# Mutating a minibinder against a Pseudomonadaceae helix-turn-helix protein

The target is a helix-turn-helix domain-containing protein from Pseudomonadaceae, possibly just one domain of it.

Target sequence: MAHADKPAEAALIGRRLYEERKKAGLTQEQCAEVGGVKRRTQIAYERGESAPDALYLYRLHNYSGGANRIDIFYVVTGRRVLFATRSFG

Starting binder: SESEEEEIIEEFFKWIAESFKEAIKEAKEGGEGERVFEELYRFFESLLEEIRESLPEETYEALRRRFEKKLKELEEN

Computed backbone of the complex, before any changes:
């Protein structure tokens, strides 16, 4: 209901989720397990057929076993926030 | 810029809060509302701690207060 009623947005989210999963070195099955969803649901997310929910994204955010961290800010918004060691500006 | 980072973070939190709204409603009907709300709260705290060093302290505190207010509104409904 909430943000799933924007199909074009779901397609962009799905593309970025695919990108981040690949960078993390995870298969769709592995990523689905991390996010607590079925493999078919993971595929649907990446195809933009449905949008990920917040618990799924929370689990991806907290996952530390991949080659790279999944950037859920980028997945949702298409933009990245720098979290690394920033000195005063 | 600082304004751009603020905008991204605010957009992200709004999206998350709306997603949790439906999950909380369904969990309340199933008797699990308190548990789902606790997961949402931990999620927001985790993300707030991560962005703390990315923003000026006053900006972080203002965002934190706004999001805590939204969480309380979700809990009441």
């Amino acid at each position: 209901m909430a943000h799933a009623d924007k199909p074009a947005e779901a397609a962009l989210i799905g593309r970025r989720l695919y990108e981040e999963r690949k960078k993390a070195g995870l298969t769709q099955e592995q990523c689905a397990e991390v996010g607590g969803v079925k493999r078919r649901t993971q595929i649907a997310y990446e195809r933009g057929e449905s949008a990920p929910d917040a618990l799924y994204l929370y689990r991806l955010h907290n996952y530390s076993g991949g080659a790279n961290r999944i950037d859920i800010f980028y997945v949702v918004t298409g933009r990245r926030v720098l979290f690394a060691t920033r000195s005063f500006g | 810029s600082e304004s751009e980072e603020e905008e991204i973070i605010e957009e992200f939190f709004k999206w998350i809060a709306e997603s949790f709204k439906e999950a909380i409603k369904e969990a309340k009907e199933g008797g699990e509302g308190e548990r789902v709300f606790e997961e949402l709260y931990r999620f927001f705290e985790s993300l707030l701690e991560e962005i703390r060093e990315s923003l000026p302290e006053e900006t972080y505190e203002a965002l934190r207060r706004r999001f805590e207010k939204k969480l309380k509104e979700l809990e009441e409904n």

All structures and binding outcomes here are computed predictions, and none has been measured.

## Design 1

With binder Glu22 mutated to Arg and Ser54 to Phe, affinity will probably increase. Ser54 hydrogen-bonds to the backbone of target Leu82, whereas Phe54 lies against target Phe83 and Arg86. Arg22 only grazes the target, so the new aromatic contact is the likelier cause, though the pose also shifts and neither mutation is tested alone. This design becomes the parent.

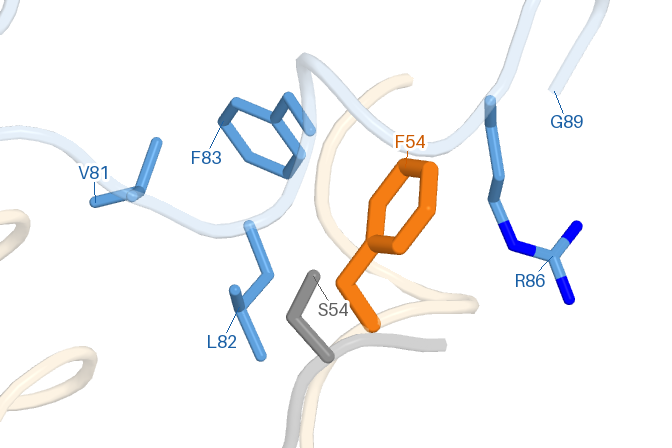
Ser54 to Phe near target Leu82, Phe83 and Arg86, with the old side chain gray, the new one orange and target residues blue. Dashes in these pictures mark polar contacts in a single prediction; the text follows the consensus of the predictions, so the two can differ.

## Design 2

When Ile8 to Tyr and Glu18 to Phe are applied, binding should weaken sharply. No reliable complex is predicted. In the parent, Ile8 nestles against target Thr77, Arg79 and Val81, while Glu18 is peripheral, so a bulky tyrosine may simply not fit. The parent stays.

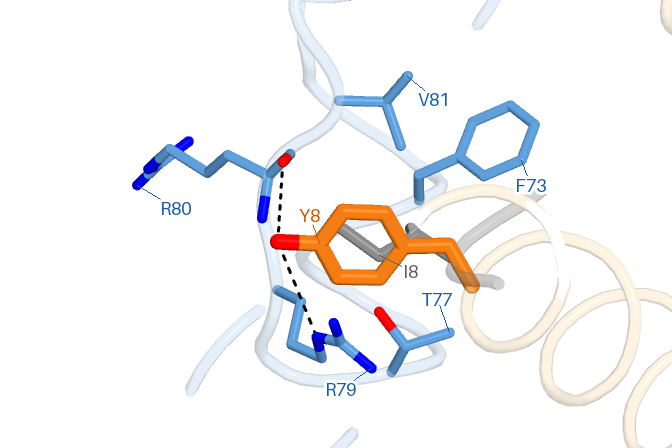
Ile8 to Tyr beside target Thr77, Arg79 and Val81.

## Design 3

Consider Ile8 to Leu, Glu10 to Asp, Glu11 to Gly and Phe54 to His. Predicted affinity is lowered, and the binding mode is uncertain. Glycine cannot keep Glu11's salt bridge to target Arg79 and tends to destabilize helices. The mutations at 8 and 54 also alter hydrophobic contacts, so the blame cannot be pinned on one site.

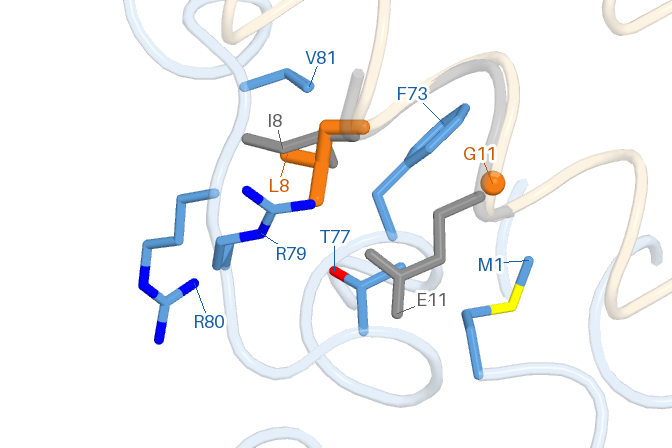
Ile8 to Leu and Glu11 to Gly, laid onto the parent's pose near target Thr77, Arg79 and Val81.

## Design 4

Between the parent and a variant carrying Glu5 to Gln and Arg42 to Ser, the better predicted binder is the variant. Gln5 touches target Val81 and hydrogen-bonds to the target's Leu82 backbone just as Glu5 does, and position 42 has no stable contact either way. Binder Ile9 regains contact with target Val81, but otherwise the contacts explain little. Both mutations carry forward.

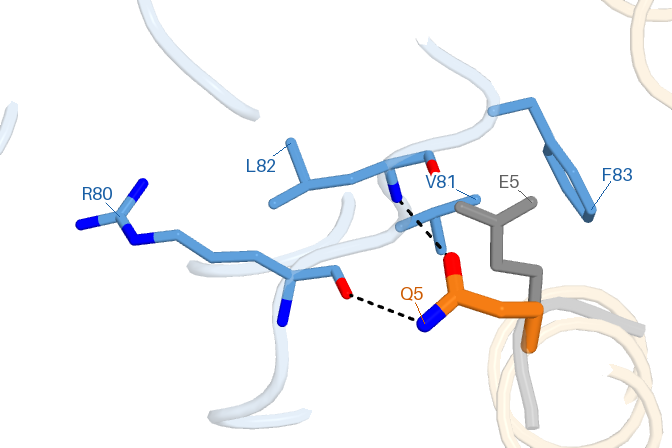
Glu5 to Gln next to target Val81 and Leu82.

## Design 5

If Phe12 goes to Met and Phe54 to Leu, affinity will probably stay about the same. Met12 covers the same target residues as the ring it replaces: Ile72, Phe73 and Val76. Leu54 keeps target Phe83 and adds Leu82. Both sites seem to need hydrophobic bulk more than aromaticity. With no clear gain, the parent is kept.

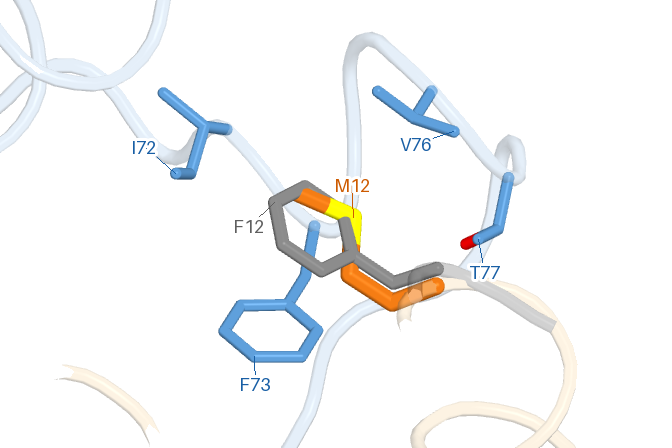
Phe12 to Met against target Ile72, Phe73 and Val76.

## Design 6

Apply Gln5 to Val and Phe54 to Ser, and binding should weaken. Val5 loses the hydrogen bond to target Leu82 and only brushes Val81. Ser54 finds the backbone of target Ala84 but gives up the contact with Phe83. That new hydrogen bond apparently cannot cover the combined losses, and both mutations are dropped.

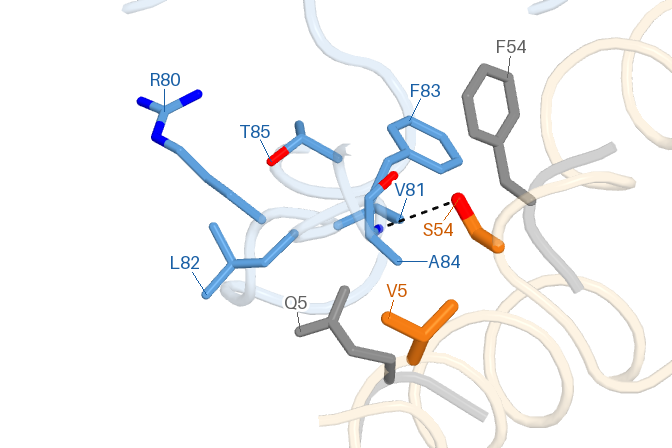
Gln5 to Val and Phe54 to Ser along target Val81, Leu82, Phe83 and Ala84.

## Design 7

Take Lys14 to Phe, Leu47 to Lys, Glu50 to Trp and Phe54 to Val together. Predicted affinity falls steeply, with no dependable pose. In the parent, Leu47 rests on target His61, and Glu50 hydrogen-bonds to that histidine and pairs with target Arg69. Removing the acid while adding a lysine nearby plausibly spoils the charge match, and the smaller Val54 may add to the damage.

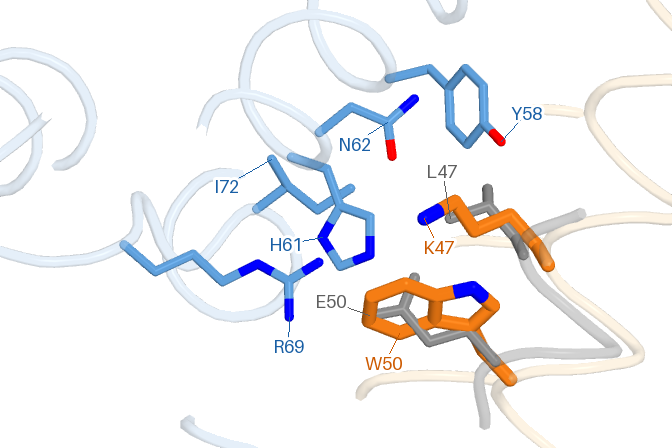
Glu50 to Trp and Leu47 to Lys, laid onto the parent's pose near target His61 and Arg69.

## Design 8

Set the parent against a variant with Gln5 to Asp, Trp15 to Arg, Ile16 to Leu and Ala23 to Val, and the variant is predicted to bind far better. Trp15 lies against target Leu57 and Val76. Arg15 keeps the Val76 contact, hydrogen-bonds to its backbone and forms a salt bridge with target Glu9. Arginine suits such a spot, having a greasy stem and a charged tip.

Val23 reaches target Asp53 and Leu55, where alanine makes no lasting contact. Asp5 retains the bond to the target's Leu82 backbone, while Leu16 loosens on target Ala54. The credit cannot be divided, and all four mutations enter the parent.

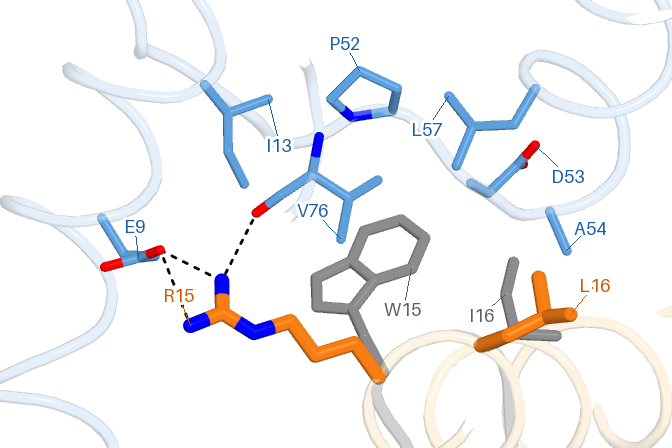
Trp15 to Arg and Ile16 to Leu near target Glu9, Ala54, Leu57 and Val76.

## Design 9

With Glu2 to Gln and Glu50 to Asp, affinity will probably decrease. Position 2 stays off the target, and Asp50 still hydrogen-bonds to target His61. The shorter acid may have poorer geometry or suit the helix less, but the contacts show no clear cause. The parent stands.

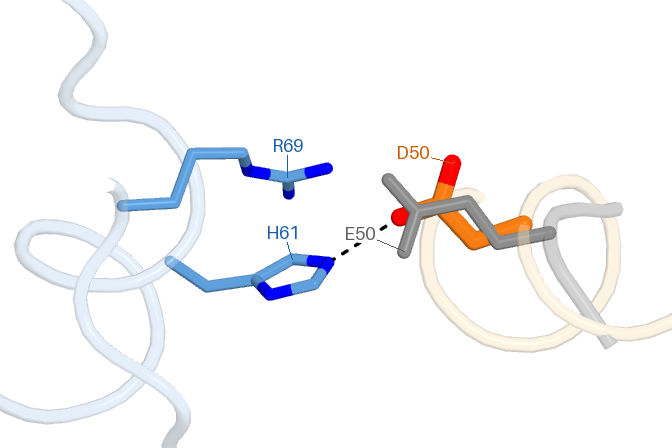
Glu50 to Asp near target His61 and Arg69.

## Design 10

When Asp5 to His, Glu7 to Asp, Glu50 to His and Ile51 to Trp are combined, binding should weaken greatly. The complex cannot be placed reliably. The first three mutations alter the parent's polar links to target Leu82, Arg79 and His61, respectively. Trp51 also adds considerable bulk where isoleucine just reaches target Phe73. Any of these could contribute.

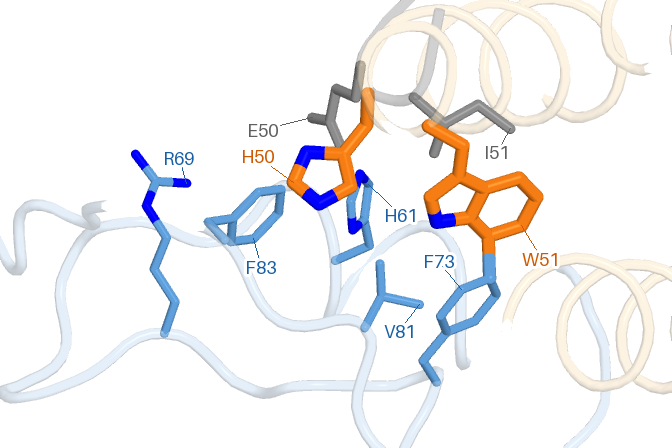
Glu50 to His and Ile51 to Trp near target His61, Phe73 and Phe83.

## Design 11

Consider Leu40 to Gly and Phe43 to Gln. Relative to the parent, predicted affinity drops. Leu40 covers target Ala54 and Leu55, and Phe43 spans target Tyr58, His61 and Ile72. Glycine leaves only glancing contacts, and glutamine keeps just Tyr58. The binder's second helix probably needs this hydrophobic bulk, so neither mutation is kept.

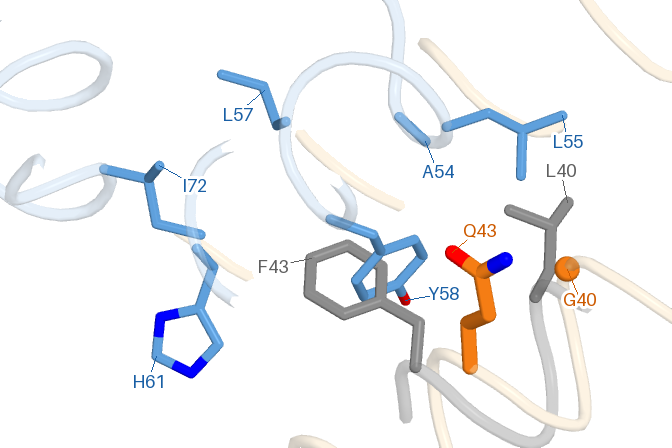
Phe43 to Gln and Leu40 to Gly facing target Ala54, Leu55, Tyr58, His61 and Ile72.

## Design 12

Of the parent and a variant with Val23 to Ile, Glu50 to Val, Glu53 to His and Leu55 to Val, the parent is the better predicted binder by far. The variant has no trustworthy pose. Val50 cannot supply the side-chain hydrogen bond to target His61, and Ile23 might crowd target Asp53 and Leu55. Binder positions 53 and 55 contribute little direct contact in the parent.

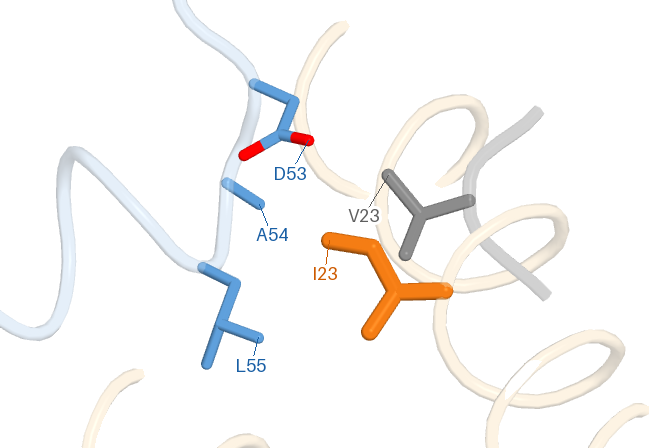
Val23 to Ile beside target Asp53 and Leu55.

## Design 13

Given Glu11 to Asn, Phe20 to Ser and Ile51 to Ala, affinity will probably increase. Locally there is little to show for it: Asn11 leaves target Thr77, Ser20 hardly reaches target Ala54, and Ala51 only skims target Leu82.

The pose shifts, however. Binder Ile8 and Ile9 now meet target Phe73, and binder Asp5 takes over from Glu7 in pairing with target Arg79. Smaller side chains may let the helices settle more favorably. This is the new parent.

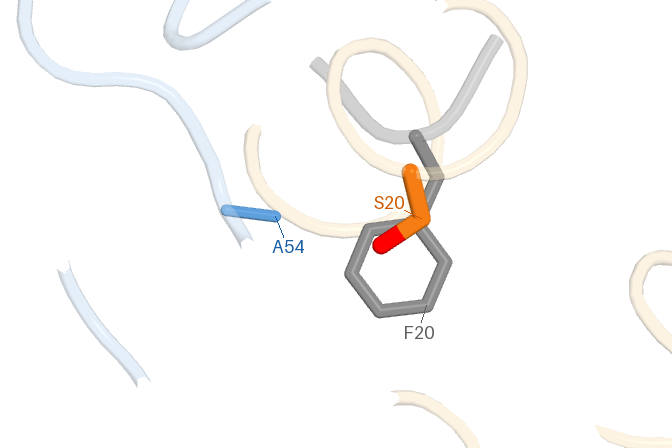
Phe20 to Ser near target Ala54.

## Design 14

When Glu10 to Asp, Arg35 to Lys and Val36 to Thr are applied, predicted binding is essentially unchanged. Positions 10 and 35 make no persistent target contact and keep their charges. Threonine is shaped much like valine and still touches target Leu55, which may explain the tolerance. The parent is retained.

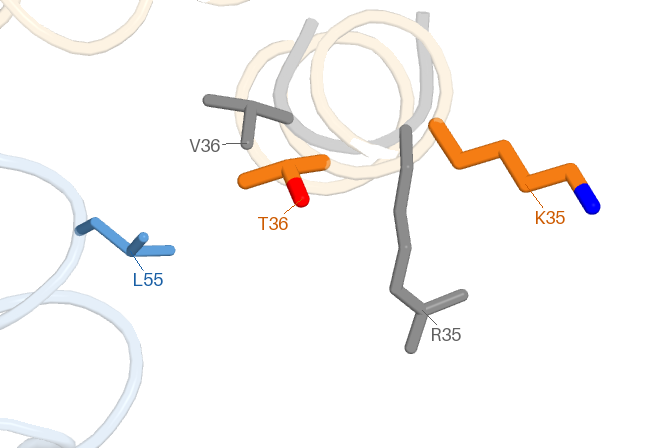
Val36 to Thr and Arg35 to Lys, shown with target Leu55.

## Design 15

Take Asp5 to Glu, Ile9 to Ala, Ser19 to Lys and Ala51 to Lys. Predicted affinity is much lower, and no convincing complex emerges. The parent's Ser19 hydrogen-bonds to the backbone of target Ala2 and Ala54, a close fit that lysine is unlikely to reproduce. Ala9 also removes most of the side chain that meets target Phe73 and Leu82. These are likely culprits, but neither is isolated.

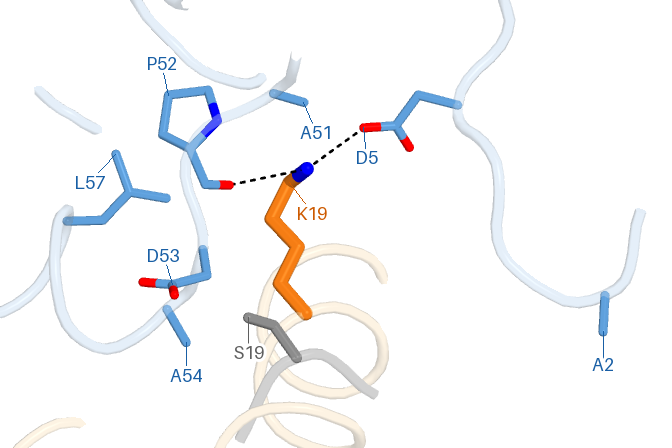
Ser19 to Lys near target Ala2, Asp53 and Ala54.

## Design 16

Between the parent and a variant with Val23 to Thr and Phe43 to Arg, the predictions strongly favor the parent. Thr23 gains a hydrogen bond to target Asp53 but loses Leu55. Phe43 sits among target Leu57, Tyr58, His61 and Ile72, whereas Arg43 reaches only target Leu55 and Tyr58. The pose moves, and binder Asp5 loses its salt bridge to target Arg79. As with glutamine earlier, a polar side chain seems a poor substitute for this ring.

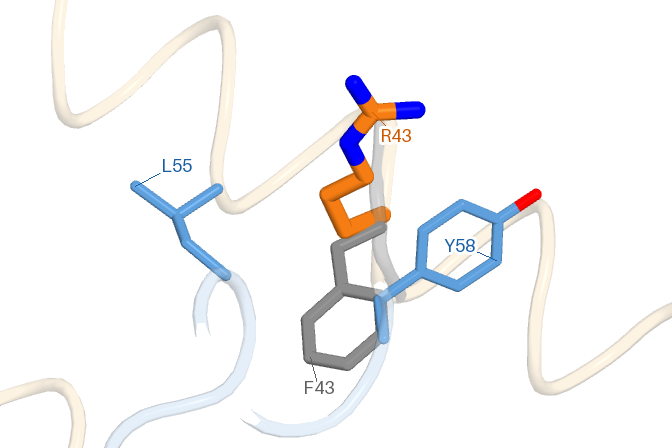
Phe43 to Arg near target Leu55 and Tyr58, with the parent laid onto the new pose.

## Design 17

With Phe12 to Pro, Arg15 to Gln, Arg22 to Gln and Phe54 to Ser, affinity will probably plummet. No reliable binding mode is found. Proline is liable to kink the first helix where Phe12 covers target Ile72, Phe73, Val76 and Thr77. Gln15 lacks the charge to pair with target Glu9, and Ser54 removes the ring lying on target Val81 and Leu82. The parent stays.

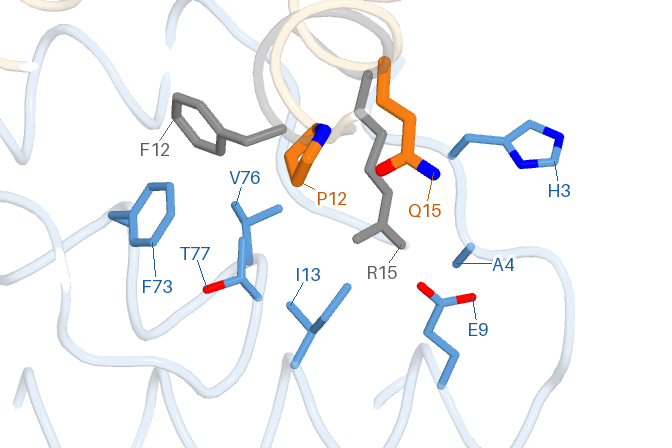
Arg15 to Gln and Phe12 to Pro, laid onto the parent's pose near target Glu9, Phe73 and Val76.

## What this target wants

The best overall is design 13, which has a confidently modelled interface and is predicted to bind far better than the start. It accumulates the mutations of designs 1, 4, 8 and 13.

Final binder: SESEDEEIIENFFKRLAESSKRVIKEAKEGGEGERVFEELYSFFESLLEEAREFLPEETYEALRRRFEKKLKELEEN

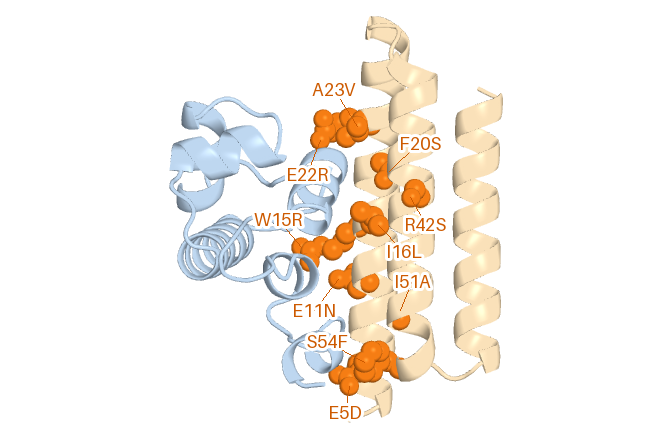
The whole final complex, with the target pale blue, the binder pale orange and side chains that differ from the start as orange spheres.

Since mutations always come in groups, these preferences are inferences. The predictions favor a hydrophobic center. Binder Ile8, Ile9 and Phe12 gather around target Phe73, while binder Val23, Leu40 and Phe43 cover the target's Asp53 to His61 stretch. Position 54 needs a sizable nonpolar side chain by target Val81, Leu82 and Phe83. Met12 and Leu54 appear tolerated.

Around that center, they favor well-placed polar groups: binder Asp5 for target Arg79, Arg15 for target Glu9, and a small Ser19 for the target backbone. Keep binder Glu50, which ends up paired with target Arg86, since every design replacing it fares worse. Small residues at binder positions 20 and 51 fit the final pose.

The predictions argue against polar replacements for Phe43 or Phe54, bulky additions at 8, 19 or 51, and glycine or proline within the contacting helices.